# Varying a minibinder against a putative dioxygenase

The target is a putative dioxygenase, or possibly one domain of it. Its site centres on a helix that is acidic at one end and nonpolar at the other, beside a proline-rich loop and a tyrosine.

Target sequence: MFSHVTVGVSDLARAGRFYDALLQPLGLRQRQTQPDGGPPSLCWVRAGTSLPRFFAYMPFNGRPPSPGNGAMVAFLAETSEQVDQAHAAGLAAGGSDEGAPGPRERYGPGYYGAYLRDPDGNKLHVVHRSGPAAAG

Starting binder, an 88-residue minibinder that meets the site with two helices: HHHLSSSAGGAGGTPAERRARMRRARQILKIAYRFSKRRIARYRRESKARVRRGMSPRAARRRLRREIDRSHRSFRQIVVMVLAAALA

Here is the predicted structure of the unmutated complex.
Amino acid sequence: MFSHVTVGVSDLARAGRFYDALLQPLGLRQRQTQPDGGPPSLCWVRAGTSLPRFFAYMPFNGRPPSPGNGAMVAFLAETSEQVDQAHAAGLAAGGSDEGAPGPRERYGPGYYGAYLRDPDGNKLHVVHRSGPAAAG
Amino acid sequence: HHHLSSSAGGAGGTPAERRARMRRARQILKIAYRFSKRRIARYRRESKARVRRGMSPRAARRRLRREIDRSHRSFRQIVVMVLAAALA
Repeated sequence: MFSHVTVGVSDLARAGRFYDALLQPLGLRQRQTQPDGGPPSLCWVRAGTSLPRFFAYMPFNGRPPSPGNGAMVAFLAETSEQVDQAHAAGLAAGGSDEGAPGPRERYGPGYYGAYLRDPDGNKLHVVHRSGPAAAG
Repeated sequence: HHHLSSSAGGAGGTPAERRARMRRARQILKIAYRFSKRRIARYRRESKARVRRGMSPRAARRRLRREIDRSHRSFRQIVVMVLAAALA
């Protein structure tokens, strides 16, 4: 579905520390980026794959990043434990809490998620989706 | 395992900064502990539901044991990672 998703950051080293910590429990690893003449960026991808990619980048216009009201990137976790790990790792690495891990079954059976913001205020979601086996 | 490193330019910091990092670490761990307990409680409820839907009690207990063990390991990993970050 997506080739990539990008968020704006104001400090690439800080973003690298934050997203390395957040995304490692989810099986994502930093990917070496090729120089392209644009603003500096960092990239994460699931180990062993090429797509989809998540980028943190310094905005092209040179202005500070502006988190969009209502914009949110949601990362998929394979277990509810990974949701907890990513949320705690993100907080420890400079993020802020926007909703502690827990069931959110209003969005469907077995929906377990957490919310946080990165150091630049970009809103993020980490979610594991499991349902009862087709017995419902 | 989380890869941890100390910052060469900011290792330790002032006593006040170290205390602030430890307070934040304790807050993060309090949250993580609360939700680890809630997850285990949910696993127990789901285990009972599986037996009501026809899973053998022995199979349900084995699954529940694995889920609880995984949750305990995950919480211990969170403790290590959060404290290491606070002490860097």

Every structure and outcome here is computed, and none is measured. Each round makes one or more swaps in the running best, which is at first the starting binder.

## Along the target's helix

Round 1. How does the variant with R to G at position 24 and R to L at position 53 stack up against the running best?

Result: Behind it in predicted binding. The binder's R24 hydrogen-bonds to the backbone of target L91 and G95, and glycine loses that link. Position 53 has no stable contact either way, so position 24 is the likelier cause.

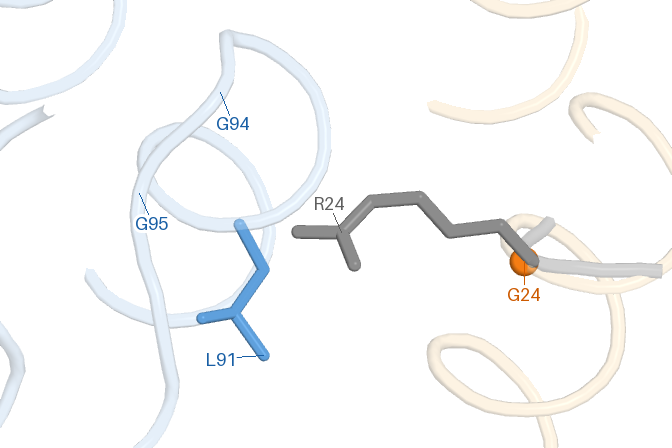
R to G at position 24 near target L91, G94 and G95, with the old side chain gray, the new one orange and target residues blue. Each close-up shows one of several predicted models, with close polar atoms joined by dashes; the discussion ignores those that don't recur across predictions.

Round 2. Is the effect on affinity of H to Q at position 2 with I to N at position 78 positive, negative, or null?

Result: Strongly negative, as predicted, with no reliable pose. Binder H2 only grazes target Q24, whereas I78 rests against target D84, Q85 and A88. A polar asparagine probably cannot replace that nonpolar packing.

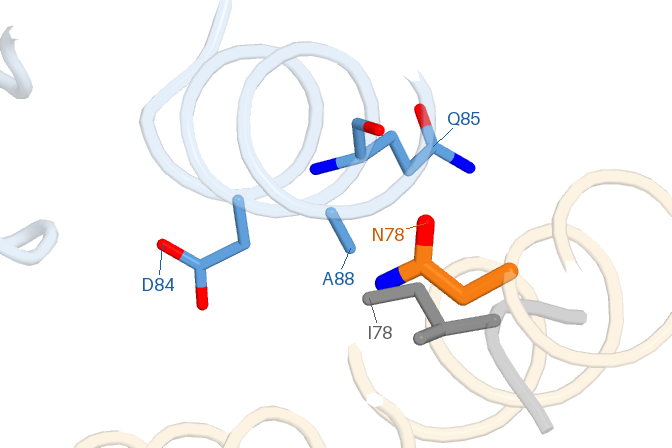
I to N at position 78, by target D84, Q85 and A88.

Round 3. Does R to K at position 39 with I to Y at position 78 hurt binding?

Result: Yes, predicted binding suffers badly, and the pose becomes uncertain. Binder R39 had a hydrogen bond to target S80 and a salt bridge to D84. Lysine keeps the charge with less reach, and tyrosine may crowd the target helix; either could be responsible.

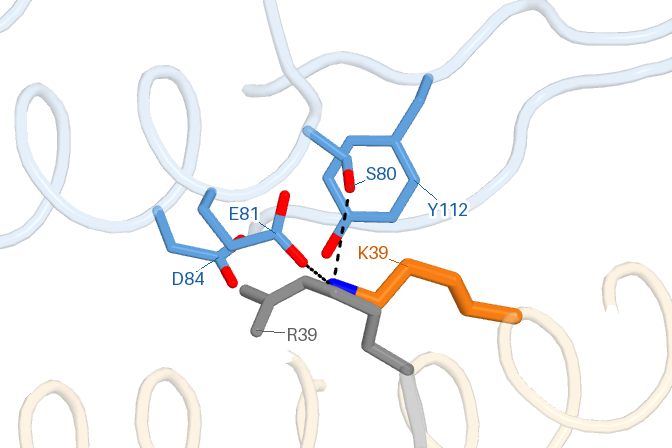
R to K at position 39, by target S80, E81, D84 and Y112.

Round 4. How does R to F at position 53 with V to M at position 82 compare with the running best?

Result: Far behind it in modelled binding, without a dependable pose. Binder R53 has no lasting contact, while V82 sits against target A92, where the longer methionine may not fit.

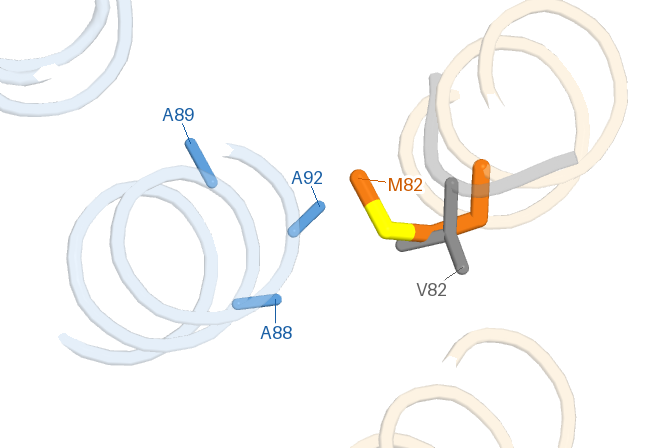
V to M at position 82, overlaid on the earlier pose, by target A88, A89 and A92.

Round 5. What is the effect on affinity of I to T at position 31 with R to V at position 39?

Result: Strongly negative in the prediction, which cannot place the binder reliably. Valine cannot make the salt bridge from binder R39 to target D84. Binder I31 had no stable contact, but its swap may also contribute.

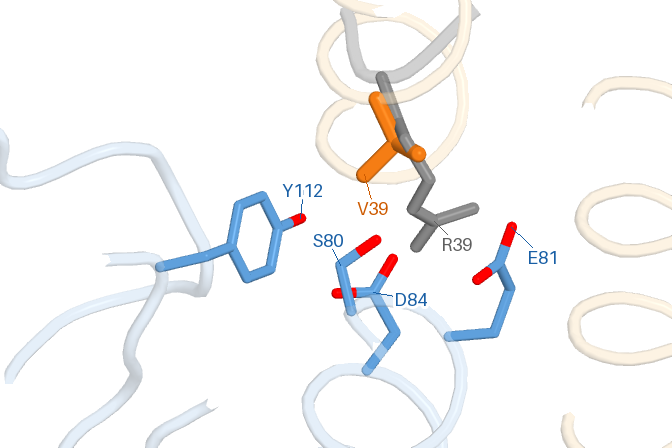
R to V at position 39, overlaid on the earlier pose, by target S80, E81, D84 and Y112.

Round 6. Does S to Y at position 74 hurt binding?

Result: Yes, it hurts predicted binding. The small serine lies against target E81, and tyrosine leaves the pose uncertain, suggesting too little room for a ring.

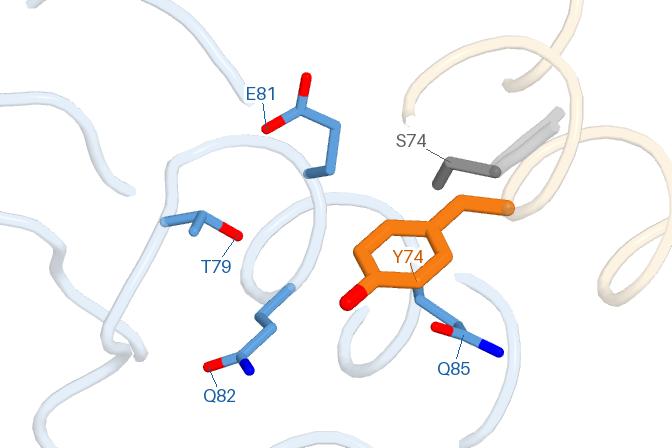
S to Y at position 74, by target T79, E81, Q82 and Q85.

Round 7. How does H to V at position 2 with I to Y at position 28 stack up?

Result: Far behind the running best in computed binding, with no trustworthy pose. Binder I28 nestles among target A88, L91 and A92, a nonpolar patch that probably suits the larger, hydroxyl-bearing tyrosine poorly. Position 2 is peripheral.

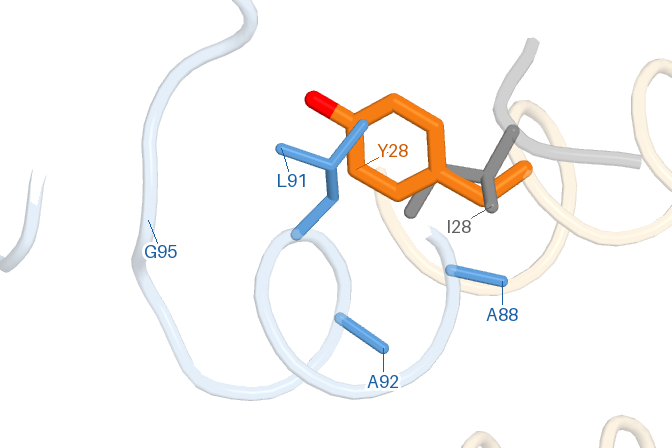
I to Y at position 28, by target A88, L91, A92 and G95.

## The proline-rich loop and the neighbouring helix

Round 8. Is the effect of R to M at position 42 on affinity positive, negative, or null?

Result: Strongly positive in the prediction, and this variant becomes the running best. Arginine packed against target Y112; methionine lies against both P103 and Y112. A flexible, uncharged side chain plausibly suits these rings better. Elsewhere, binder F35 gains contact with target D84, and binder I28 loses target A88.

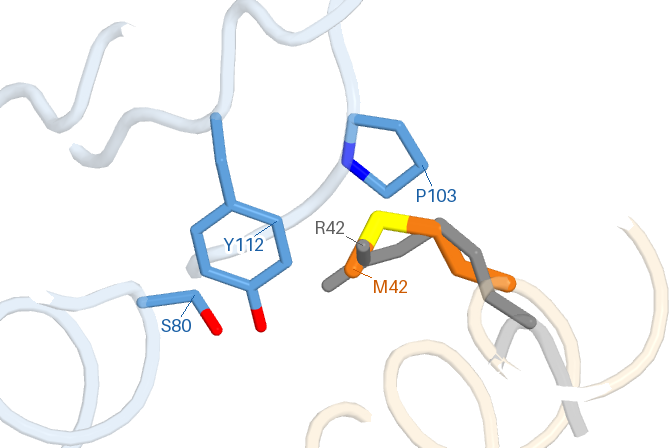
R to M at position 42, by target S80, P103 and Y112.

Round 9. Does I to S at position 31 with R to Y at position 39 hurt binding?

Result: Yes, modelled binding falls sharply, and the pose is unresolved. Binder R39 now forms salt bridges with target E81 and D84, which tyrosine cannot do. Serine may also forfeit the faint contacts of binder I31 around target L91.

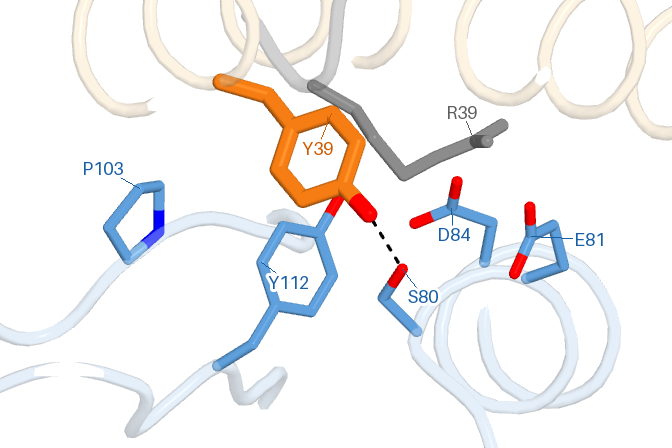
R to Y at position 39, by target S80, E81, D84 and Y112.

Round 10. How does M to W at position 81 compare with the running best?

Result: Far behind it in predicted binding. Methionine covers target A88 and A89, whereas tryptophan meets P25 and Q85 instead. Its bulk seems to disturb the wider interface: binder Q77 loses its hydrogen bond to target Q85, and binder M42 and F35 part from target P103 and D84, respectively.

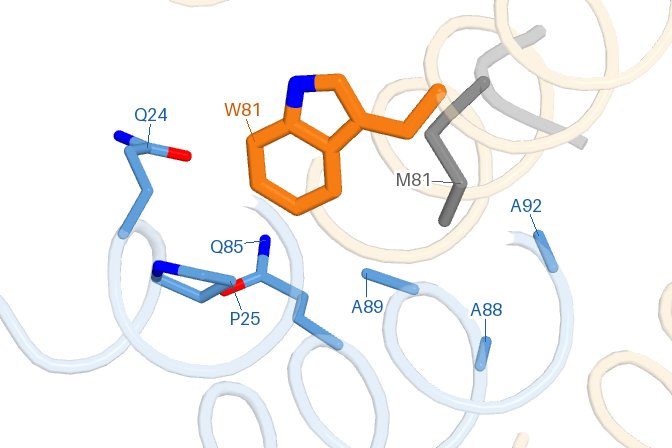
M to W at position 81, by target P25, Q85, A88 and A89.

Round 11. What is the effect on affinity of F to Y at position 35 with M to Y at position 81?

Result: Negative, by computation. Position 35 keeps target P101 but trades D84 for A100, while position 81 keeps target A89 and loses A88. Added bulk at either position could explain it.

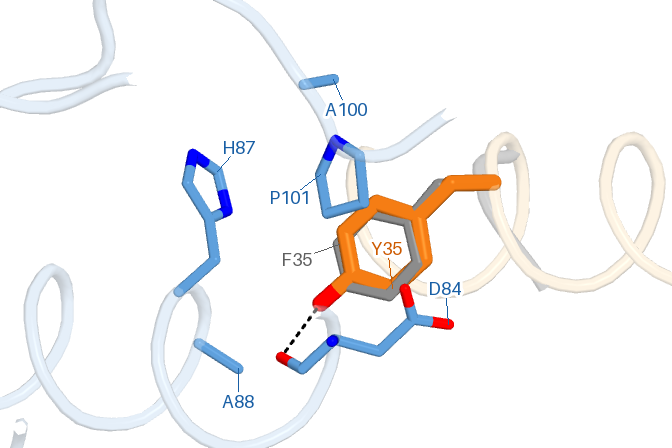
F to Y at position 35, by target D84, A100 and P101.

Round 12. Does I to K at position 78 hurt binding?

Result: Yes, predicted binding drops steeply, and no reliable pose remains. Although target D84 is acidic, the spot it shares with Q85 and A88 appears to need compact nonpolar packing more than a positive charge.

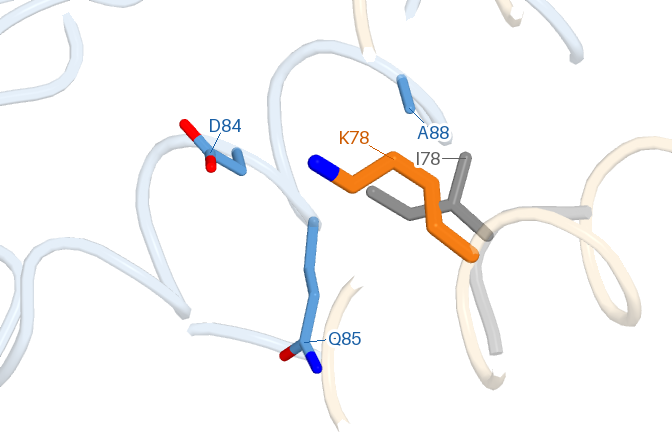
I to K at position 78, by target D84, Q85 and A88.

Round 13. How does R to L at position 38 stack up?

Result: Far behind the running best in modelled binding. Arginine hydrogen-bonds to the backbone of target P101 and leans on P103. Leucine holds no stable contact, probably because its side chain is shorter and cannot donate a hydrogen bond.

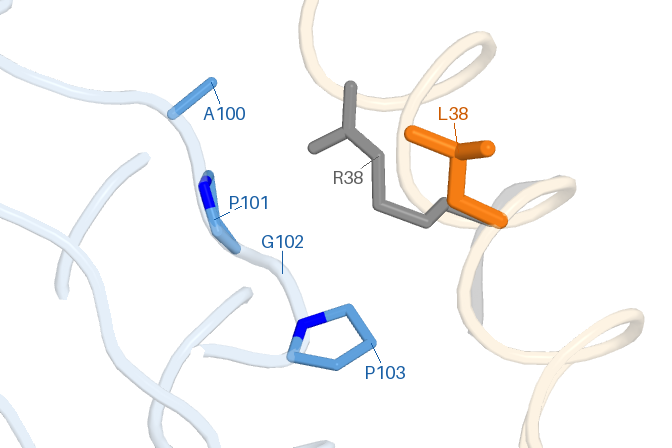
R to L at position 38, by target A100, P101, G102 and P103.

Round 14. Is the effect on affinity of R to E at position 70 with I to A at position 78 positive, negative, or null?

Result: Strongly negative in the model, with the pose in doubt. Glutamate puts a like charge where binder R70 paired with target E81, and alanine removes most of the packing surface of binder I78. Both may matter.

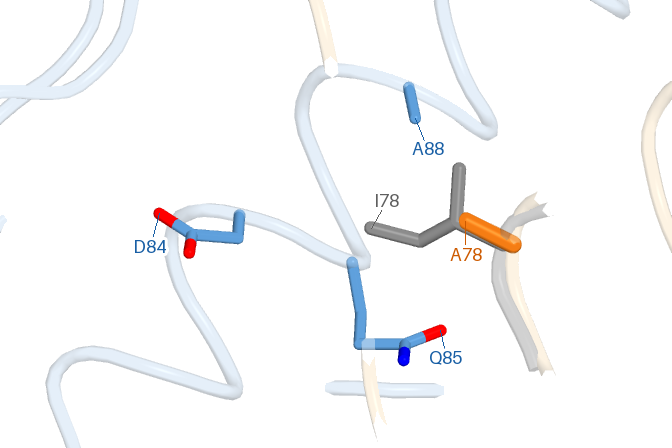
I to A at position 78, overlaid on the earlier pose, by target D84, Q85 and A88.

Round 15. Does L to S at position 4 with F to A at position 35 hurt binding?

Result: No, it greatly helps predicted binding, and both swaps enter the running best. Alanine keeps target P101 and gives up D84, while binder I28 regains target A88. Position 4 has no stable contact before or after. Removing the ring may let the helix settle, but the contacts alone do not explain so large a gain.

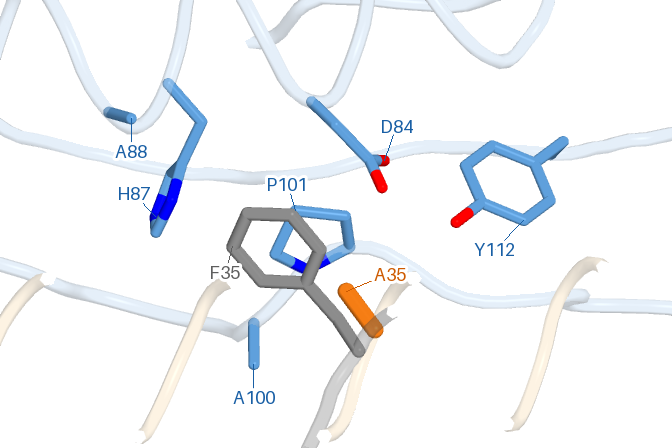
F to A at position 35, by target D84, A88, A100 and P101.

## The acidic patch and the rim

Round 16. How does S to T at position 36 compare with the running best?

Result: Roughly level in predicted binding, so the swap is not kept. Both small hydroxyl side chains only brush target D84. A new hydrogen bond from binder S71 to target E81 brings no clear benefit.

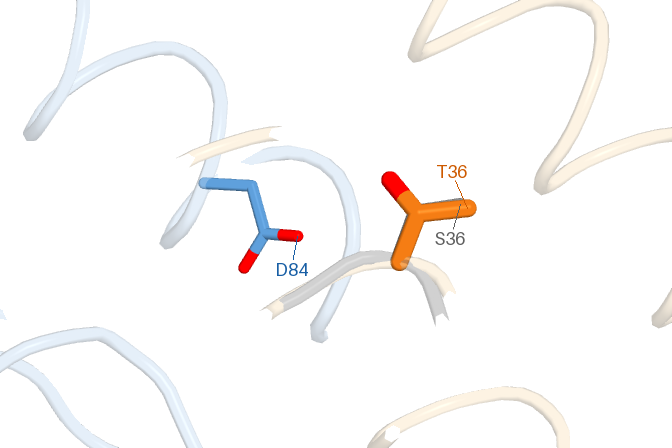
S to T at position 36, by target D84.

Round 17. What is the effect on affinity of E to D at position 67 with R to K at position 70?

Result: Essentially null in the model, and neither swap is kept. Position 67 still only skims target E81. Binder K70 lies against that glutamate without arginine's salt bridge, suggesting this bridge is dispensable.

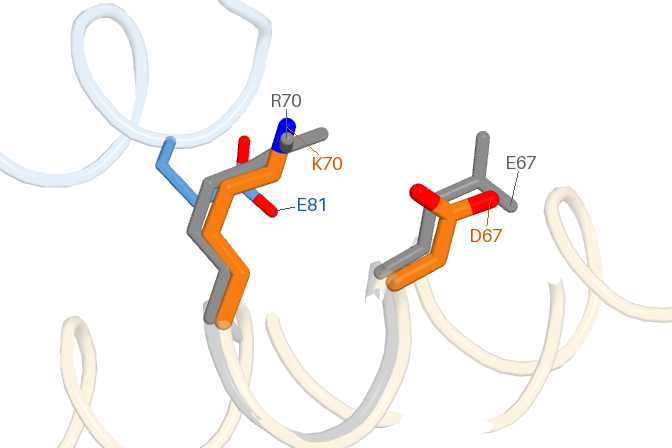
R to K at position 70 and E to D at position 67, by target E81.

Round 18. Does A to V at position 35 with R to A at position 39 hurt binding?

Result: Yes, it hurts computed binding. Position 39 loses its salt bridges to target E81 and D84 and its hydrogen bond to Y112. Valine adds contact with target D84, but binder R38 loses its bond to target P101. The missing charge is a likely cause, though valine's bulk may share the blame.

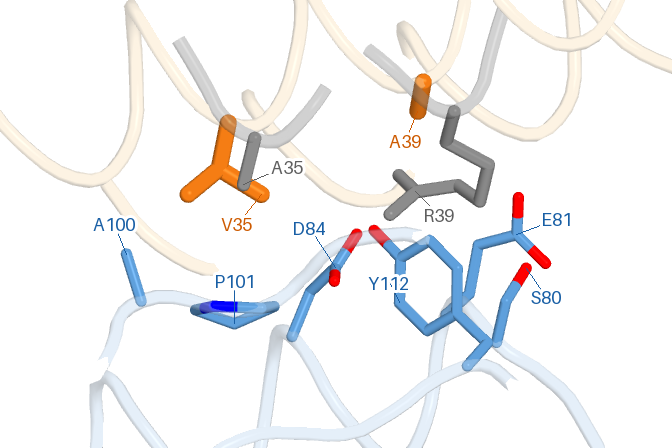
R to A at position 39 and A to V at position 35, by target E81, D84, P101 and Y112.

Round 19. How does R to H at position 24 with K to R at position 30 stack up?

Result: Roughly level in expected binding, so the running best stands. Histidine bonds to the backbone of target L91 in place of G95, apparently a fair exchange. Position 30 makes no lasting contact either way.

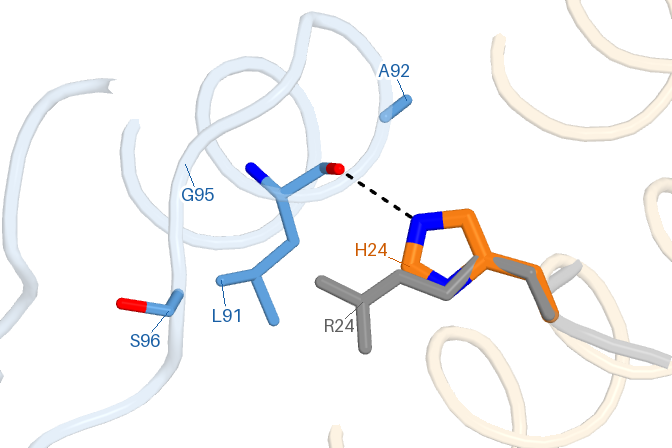
R to H at position 24, by target L91, A92, G95 and S96.

## What the target wants

The best design overall comes from round 15 and is predicted to bind far better than the start. It carries L to S at position 4, F to A at position 35 and R to M at position 42.

Final sequence: HHHSSSSAGGAGGTPAERRARMRRARQILKIAYRASKRRIAMYRRESKARVRRGMSPRAARRRLRREIDRSHRSFRQIVVMVLAAALA

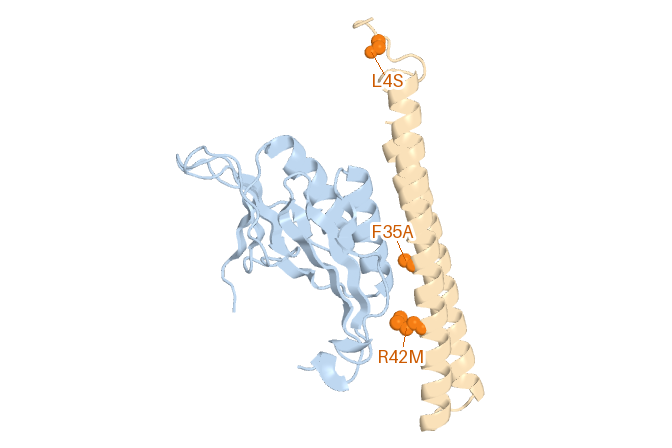
The whole final complex, with the target pale blue, the binder pale orange and side chains that differ from the start as orange spheres.

Along the target helix, the predictions favor medium-sized nonpolar side chains at binder positions 28, 78, 81 and 82, and a small residue at 74. By the loop, they favor methionine at 42, against target P103 and Y112, and probably alanine at 35, though that swap is never tested alone.

Among polar contacts, they favor binder R38 reaching the loop's backbone and, on evidence from paired swaps, binder R39 facing target E81 and D84, plus a hydrogen-bond donor at position 24. Position 70 appears to accept arginine or lysine. Binder Y43 and Q77 also hydrogen-bond to the target helix but are never varied.

The predictions argue against aromatic rings at positions 28, 74 and 81, polar or charged residues at 78, and giving up the arginines at 38 and 39.